The target is an integron gene cassette protein from Hyphomonas, and the sequence used here may represent a single domain of it. The binder is a 94-residue minibinder. All structures and binding outcomes described here come from computational prediction, and none has been measured.

Target sequence: MANSIEYERNFAVFDADLPDDIVFSETGDISIPGGHALVQILASRLNAAGWQTNNPEQHEYYGWAFFVRQKQRKYWLLLQAGSSWLLICEPMGLFQKRAGFSSFLSALDRVLRATPIITKLSWHTRQDYEQGEVDRAKP

Starting binder sequence: NDYFLNDREFVHVFYQGKEVLRDAENGEDYDPKDIKKLIKKQKKIIKRKKKYLEENEDNKEDKDYKKARSYAKKQKELLEELKELLEELEEEDD

Backbone model:
């Protein structure tokens, strides 16, 4: 178990009070996934908190993703809209330690909690999220 | 414990499959047992989405129906790619 990400609560689950901006193609397939407006807000708020971000980009048909950077720390964030929203954060690069990642997750938590349209935020490990273990989530 | 029965669980499992294929393309070796476990999860999620689609076939213009159909279609394509990767890994171990 050398990969430290498995032990971190890096899956943020929350409600967000925004219109669904999903777009479907003429054949009924998802053309543009929902979450574009919120991912732009999150990137802007992280910029205001001192993190460098790129412009969020559509990630496949199911979400929006961007990078967050400060000094030697770089993270990848993936936002997925749904009945509950999911924001996944992963560290980039082999040299990032668990402690540095935990510090970023704390900063991200503060940004999310400071965002008025976000409510009912909880944090899960990947395993707990996949298995539905809500009792181990961190509010 | 039905907290993760909706579309977010399905989307996350799809993301995991895409990451596995990307890592394999970049030369990372996966244990065939781990690929088998992921395939089993993928099949279970696909089955649940197919059941939803069957139960809601009268509501094909509904956004949730369209999302489920799109996810199931893409998940099935991903599942076939994972099966091909598994077959390759098992042949190399012989």
């Amino acid at each position: 178990m050398a990969n430290s990400i498995e032990y971190e609560r890096n899956f943020a689950v929350f409600d967000a009070d925004l219109p669904d901006d999903i777009v479907f193609s003429e054949t009924g397939d998802i053309s543009i996934p929902g979450g574009h407006a919120l991912v732009q807000i999150l990137a802007s708020r992280l910029n205001a908190a001192g993190w460098q971000t790129n412009n969020p980009e559509q990630h496949e048909y199911y979400g929006w993703a961007f990078f967050v950077r400060q000094k030697q720390r770089k993270y990848w964030l993936l936002l997925q809209a749904g009945s509950s929203w999911l924001l996944i954060c992963e560290p980039m690069g082999l040299f990032q330690k668990r402690a540095g990642f935990s510090s970023f997750l704390s900063a991200l938590d503060r940004v999310l909690r400071a965002t008025p349209i976000i409510t009912k935020l909880s944090w899960h490990t990947r395993q707990d999220y996949e298995q539905g273990e809500v009792d181990r989530a961190k509010p | 414990n039905d907290y993760f029965l909706n579309d977010r669980e399905f989307v996350h499992v799809f993301y995991q499959g895409k990451e596995v294929l990307r890592d394999a393309e970049n030369g990372e070796d996966y244990d065939p047992k781990d690929i088998k476990k992921l395939i089993k999860k993928q099949k279970k999620i696909i089955k649940r989405k197919k059941k939803y689609l069957e139960e809601n076939e009268d509501n094909k213009e509904d956004k949730d129906y369209k999302k489920a159909r799109s996810y199931a279609k893409k998940q099935k394509e991903l599942l076939e790619e994972l099966k091909e990767l598994l077959e390759e890994l098992e042949e190399e171990d012989d």

The site on the target includes strand residues (F11, H59, Y62, W76, L78, Q80, L86, I88 and E90) and a helical segment (R126 and Y129 to Q131, followed by G132). Loops contribute residues between D20 and I30, the E60–Y61 pair and the stretch from A81 to S84. Each mutant is made from the working design, meaning the best design up to that point, and is compared with it. The starting binder is the first working design and cannot be placed on the target with confidence.

## Mutant 1: K66F

The prediction flags K66F for a loss of affinity. The substitution replaces a flexible, positively charged side chain in binder helix 3 with an aromatic ring. Neither version has a reliable placement on the target, so the decline cannot be traced to any contact. The working design keeps K66.

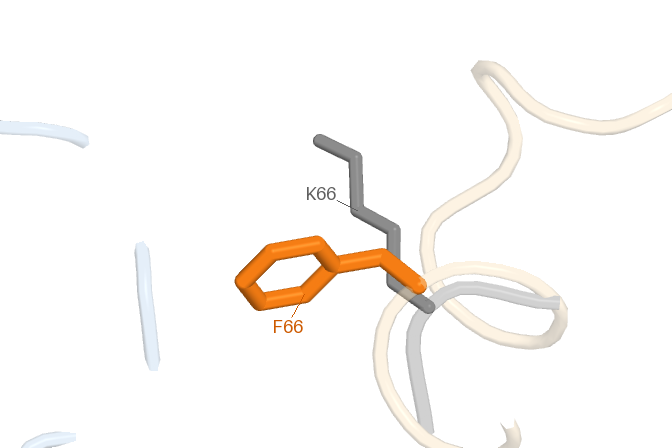
K66F, with the old binder laid onto the new pose, the old side chain in gray and the new one in orange; target residues, blue in these close-ups, are too distant to be drawn here. Each close-up shows one of several predicted models, with close polar atoms joined by dashes; some don't hold up in repeat predictions, and the text doesn't count them.

## Mutant 2: D7S

Our model estimates that D7S leaves binding essentially unchanged. Serine removes a negative charge from the loop preceding binder helix 1 while keeping the position small and polar. The binding mode remains uncertain with either residue, and the substitution is not retained.

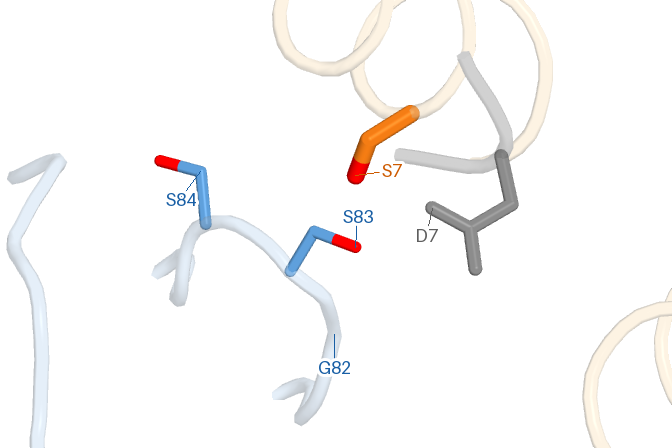
D7S, shown with target residues G82, S83 and S84.

## Mutant 3: F4W

The F4W substitution is predicted to be about neutral for affinity. Tryptophan enlarges an aromatic side chain in the binder's N-terminal loop, but the extra surface does not give the complex a well-defined arrangement. The working design is still the starting sequence.

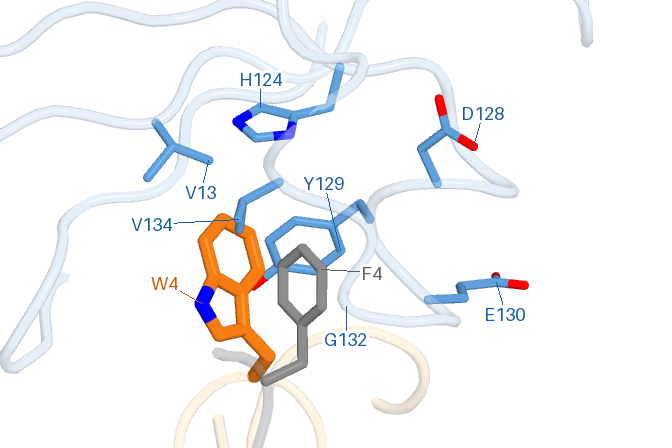
F4W, shown with target residues including H124, D128, Y129 and E130.

## Mutant 4: H12F

H12F is flagged for a predicted gain in affinity. With histidine at this position in helix 1, the binder has no dependable pose. With phenylalanine it acquires one, in which the ring rests against target F11, I88, Y129 and E130. This patch, where the strands meet the helical segment, is largely nonpolar and aromatic, so it probably accepts a phenyl ring more readily than a polar imidazole that must shed water to be buried. H12F enters the working design.

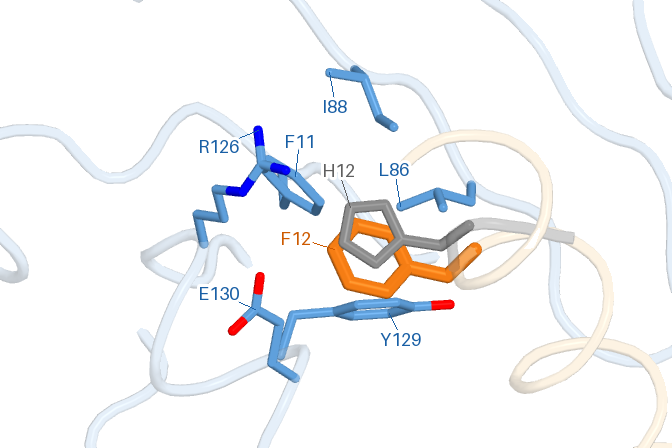
H12F, shown with target residues F11, L86, I88, R126, Y129 and E130.

## Mutant 5: V11K

By our model's estimate, V11K greatly strengthens binding. The original valine, in binder helix 1, lies against target Y62 and Q80. Lysine extends along target Q80 and L86 and hydrogen-bonds to the backbone of A81 and S84. Its shape appears well suited to the task, with a hydrocarbon stem for packing and a terminal amine that can donate to loop carbonyls.

The surrounding interface also shifts. Binder R8 gains a hydrogen bond to the backbone of target Y129 and a contact with G132, and binder R22 forms a salt bridge with target E90. Binder Y15 leaves target W76, and binder Q16 loses its hydrogen bond to target E130. V11K is carried forward.

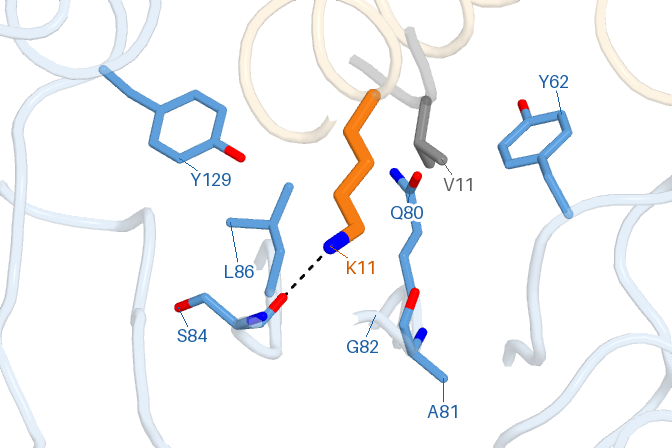
V11K, shown with target residues including Q80, A81, S84 and L86.

## Mutant 6: F4P

The F4P substitution is expected to make little difference to affinity. Binder F4 touches target S83, whereas proline makes no persistent contact with the target. The ring at this loop position therefore seems to contribute little. The working design keeps F4 at this stage.

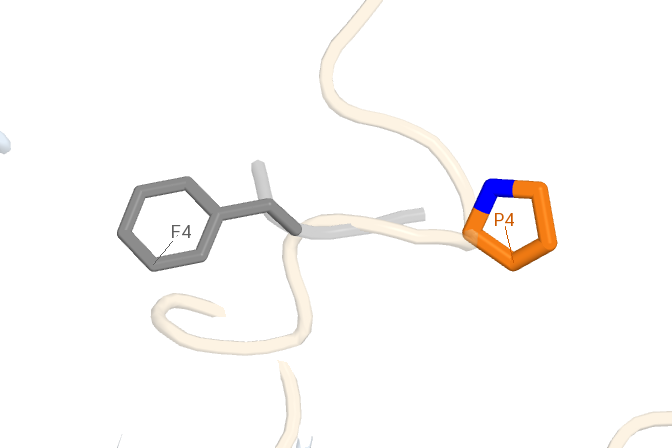
F4P, with the old binder laid onto the new pose and no target residue near enough to be drawn.

## Mutant 7: F4P/F14M

The prediction flags F4P/F14M for a gain in affinity. Proline again gives up the contact with target S83. In binder helix 1, F14 lies against target Y61 and Y62, whereas M14 retains only Y62, and binder Y71 also loses contact with target Y61.

Because F4P alone is about neutral, the gain points to F14M or to the combination, although F14M is not tested separately. Flexible methionine may fit against the tyrosine more easily than a rigid ring, but the contacts themselves do not explain the improvement. Both substitutions join the working design.

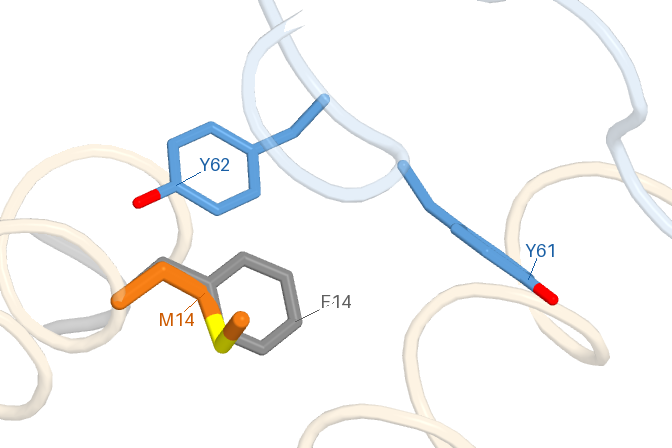
The F14M substitution, shown with target residues Y61 and Y62.

## Mutant 8: K66R

Our model estimates no appreciable change in binding for K66R. In helix 3 of the binder, lysine and arginine both lie against target F24, as might be expected of two long, positively charged side chains. Binder M14 and Y71 regain contact with target Y61 without evident benefit. K66 stays in the working design.

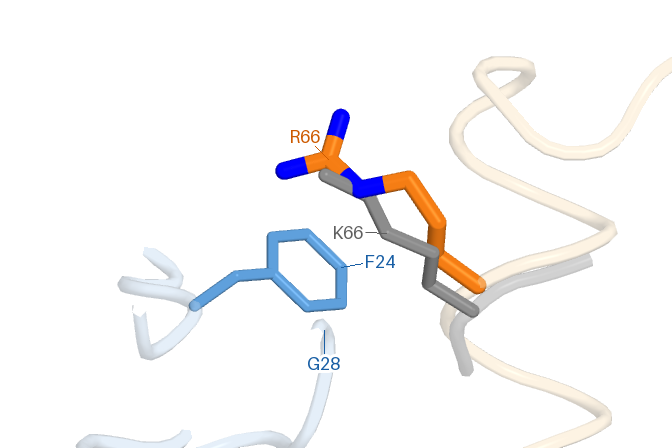
K66R, shown with target residues F24 and G28.

## Mutant 9: S70Y

The S70Y substitution is predicted to reduce affinity for the target. Binder S70, in helix 3, sits against target I30 and hydrogen-bonds to its backbone. Tyrosine spreads over target D29, I30 and Y61 but loses that bond, while binder M14 and Y71 also come into contact with target Y61. The broader packing apparently fails to compensate for replacing a small hydroxyl-bearing residue that fits close to the target's main chain. S70 is kept.

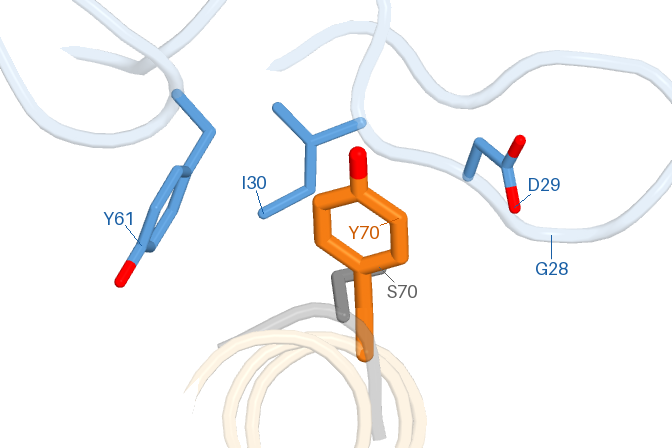
S70Y, shown with target residues G28, D29, I30 and Y61.

## Mutant 10: K67F

K67F is flagged for a predicted drop in affinity. This helix 3 lysine forms a salt bridge with target D20 while packing against I22 and F24. Phenylalanine contacts target I22 and I30, but it leaves F24 and cannot pair with the aspartate. The patch is both hydrophobic and acidic, and lysine probably suits it because one side chain serves both features. The substitution is discarded.

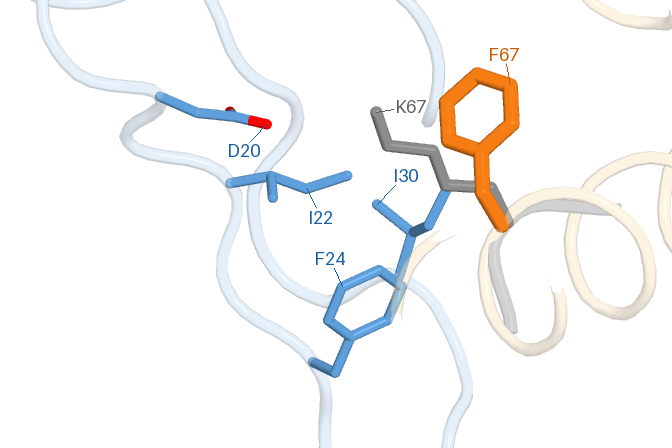
K67F, shown with target residues D20, I22, F24 and I30.

## Mutant 11: Q16L

According to our model, Q16L sharply weakens binding. At this position in binder helix 1, glutamine and leucine alike only graze target R126. Elsewhere, the salt bridge between binder R22 and target E90 disappears, and binder M14 picks up target Y61. The local contacts do not account for so large an effect, which may instead reflect a shift in how the helix sits. The working design retains Q16.

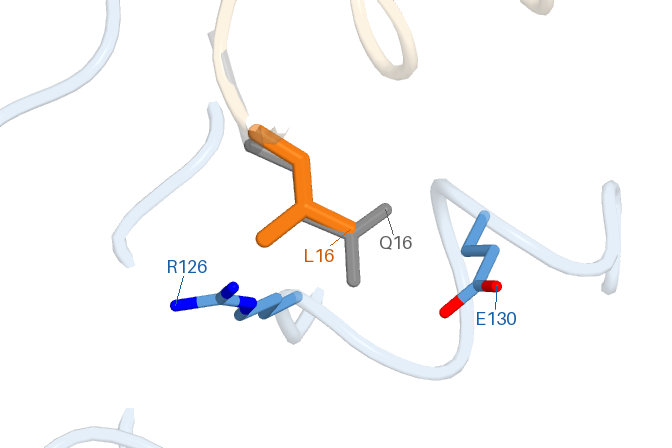
Q16L, shown with target residues R126 and E130.

## Mutant 12: R8Q/K11V

The R8Q/K11V pair is predicted to reduce affinity severely. Binder R8 hydrogen-bonds to the backbone of target Y129 and E130 and packs against Y129 and G132. Glutamine abandons this region for target Q80, S84 and L86, forming a hydrogen bond with Q80. Valine at binder position 11 returns to target Y62 and Q80, giving up the L86 contact and the bond to the S84 backbone.

Neighboring residues in helix 1 change partners as well. Binder F12 trades target R126 for I88, M14 trades Y62 for Y61, and Y15 trades F11 for Y62. Mutant 5 already shows that valine is disfavored relative to lysine, so the separate cost of R8Q cannot be determined. Neither substitution is retained.

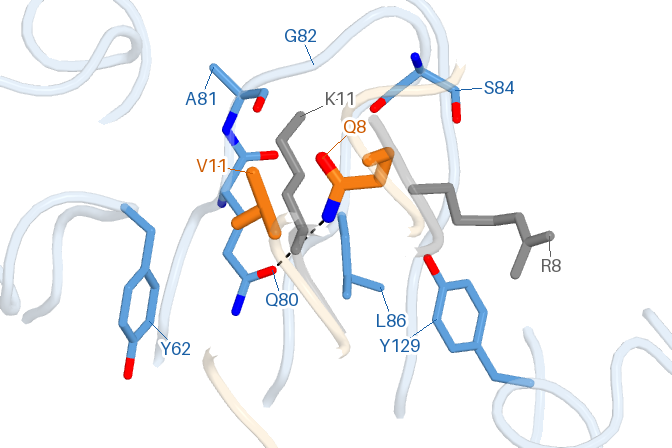
R8Q/K11V, with the old binder laid onto the new pose and target residues including Y62, Q80, S84, L86 and Y129.

## Mutant 13: Y15D

The prediction flags Y15D for a large loss of affinity. Binder Y15, in helix 1, packs against target F11, I88 and E90 and hydrogen-bonds to E90. With aspartate, the binder can no longer be positioned reliably. The likely reason is that the substitution removes a ring from a largely nonpolar surface and would bring a negative charge toward the glutamate. Y15 remains in the working design.

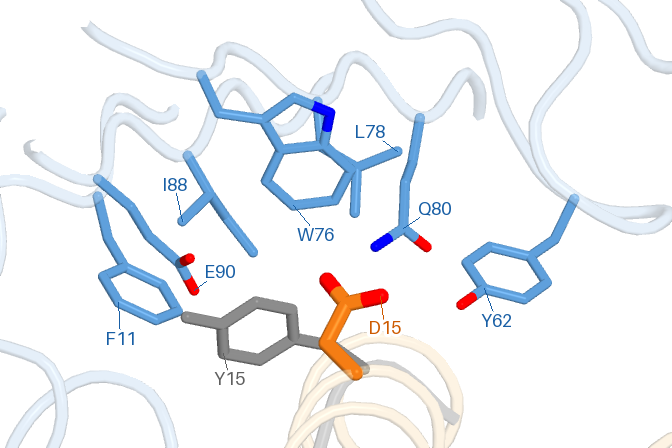
Y15D, with the mutant laid onto the earlier design's pose and target residues including F11, W76, I88 and E90.

## Mutant 14: K11A

Our model estimates that K11A greatly diminishes binding. Alanine still touches target Q80, but it lacks both the length to reach L86 and a side-chain donor for the S84 backbone. Binder R8 also loses its hydrogen bonds to target Y129 and E130 and its contact with G132, suggesting that K11 helps to position this end of helix 1. New contacts of binder D7 with target G82 and binder Y15 with target W76 do not make up the difference. K11 is kept.

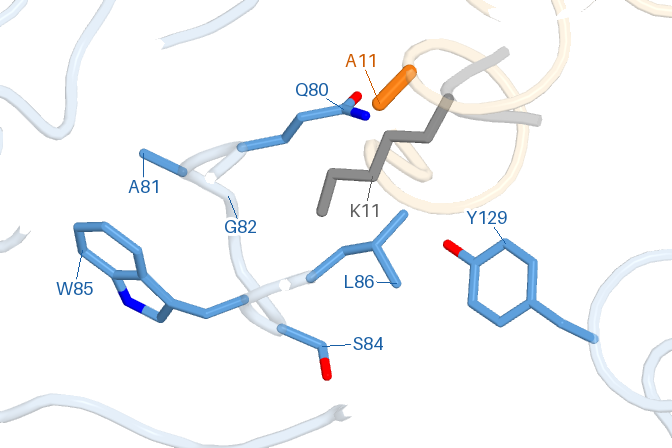
K11A, shown with target residues including Q80, A81, S84 and L86.

## Mutant 15: S70D

The S70D substitution is expected to lower affinity markedly. Like serine, aspartate contacts target I30 and hydrogen-bonds to its backbone, but it also places a carboxylate against target D29. The salt bridge between binder K63 and target D20 is lost as well. Charge repulsion is the probable cause. Taken with S70Y, this suggests that the position needs a small, uncharged side chain and that the hydrogen bond alone is insufficient. The working design keeps S70.

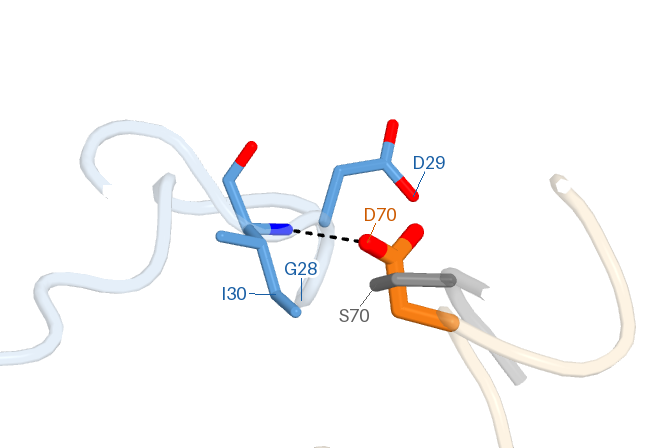
S70D, shown with target residues G28, D29 and I30.

## Mutant 16: K11Q

K11Q is flagged for a steep fall in predicted affinity. Glutamine packs against target Q80 and hydrogen-bonds to the backbone of A81, but it loses lysine's interactions with L86 and S84. Binder R8 again loses its bonds to the backbone of target Y129 and E130, while binder M14 gains target Y61. Since valine, alanine and glutamine all fall well short, lysine's reach, its charge or both appear to matter. The substitution is discarded.

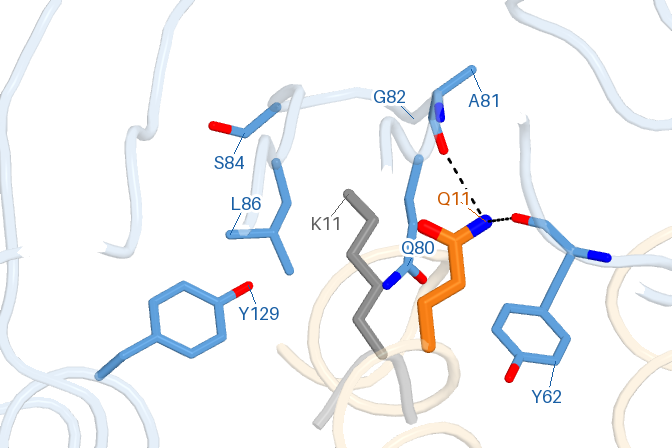
K11Q, shown with target residues including Q80, A81, S84 and L86.

## Mutant 17: K74Q

Our model estimates that K74Q substantially boosts binding. Binder K74, in helix 3, packs against target Y61. Glutamine preserves this packing and adds a hydrogen bond to the Y61 backbone, so the shorter, neutral amide seems better matched to this loop. The binder's N-terminus also engages the target, with the N1 backbone hydrogen-bonding to target S83 and D2 contacting target G82 and bonding to the S83 backbone. These more distant interactions may contribute to the gain. K74Q is carried forward.

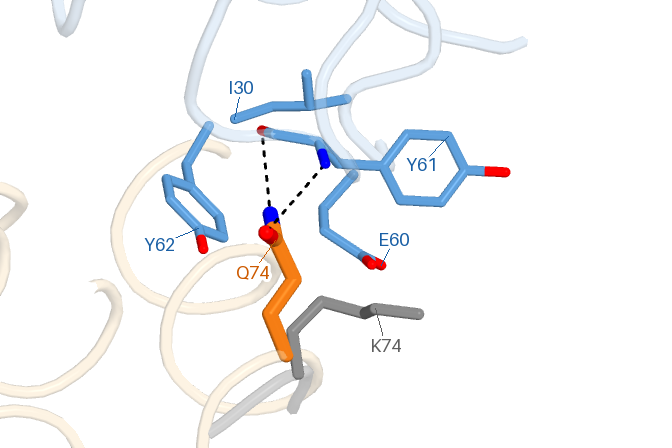
K74Q, shown with target residues I30, E60, Y61 and Y62.

## The resulting design

The best design overall is F4P/V11K/H12F/F14M/K74Q. It is predicted to bind far better than the starting sequence, and its interface is modelled with confidence.

Final binder sequence: NDYPLNDREFKFVMYQGKEVLRDAENGEDYDPKDIKKLIKKQKKIIKRKKKYLEENEDNKEDKDYKKARSYAKQQKELLEELKELLEELEEEDD

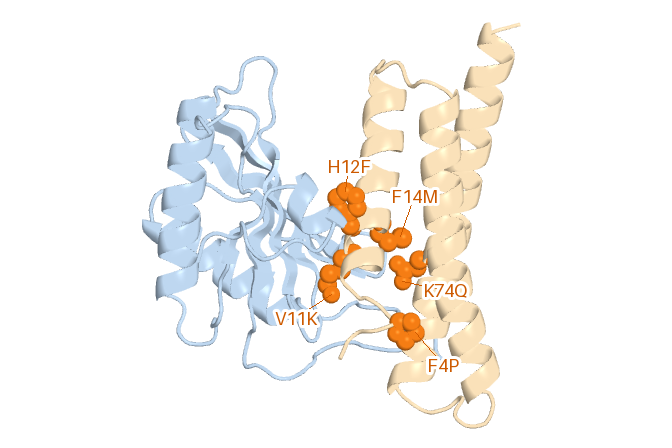
The whole final complex, with the target in pale blue, the binder in pale orange and the side chains that differ from the start as orange spheres.

## What the predictions favor at this site

Helices 1 and 3 of the binder carry most of the modelled interface. In helix 1, the predictions favor lysine at position 11, reaching across target Q80 and L86 to the backbone of A81 and S84. They favor aromatic residues over the patch around target F11, with F12 toward Y129 and Y15 toward I88 and E90. Methionine at position 14 against target Y62 is supported in combination with F4P. Binder R8 engages the backbone of target Y129 and E130, although its contribution is not isolated, and Q16 is preferred to leucine despite making little direct contact.

In helix 3, the predictions favor lysine at position 67 beside target D20, I22 and F24, a small neutral serine at position 70 against the I30 backbone, and glutamine at position 74 against the Y61 backbone. Position 66 accepts lysine or arginine. Further salt bridges appear in the final model but are not tested by substitution, including binder K18 with target E60, R22 with E90, K63 with D20, and R69 and K73 with D29.

The predictions disfavor acidic side chains facing target D29 or E90, shorter neutral residues at binder position 11, and aromatic rings that displace the salt bridge at position 67 or the hydrogen bond at position 70. Added hydrophobic surface is favored over the nonpolar strand patch, whereas the target's loops favor side chains that can pack while also satisfying a backbone group or a nearby charge.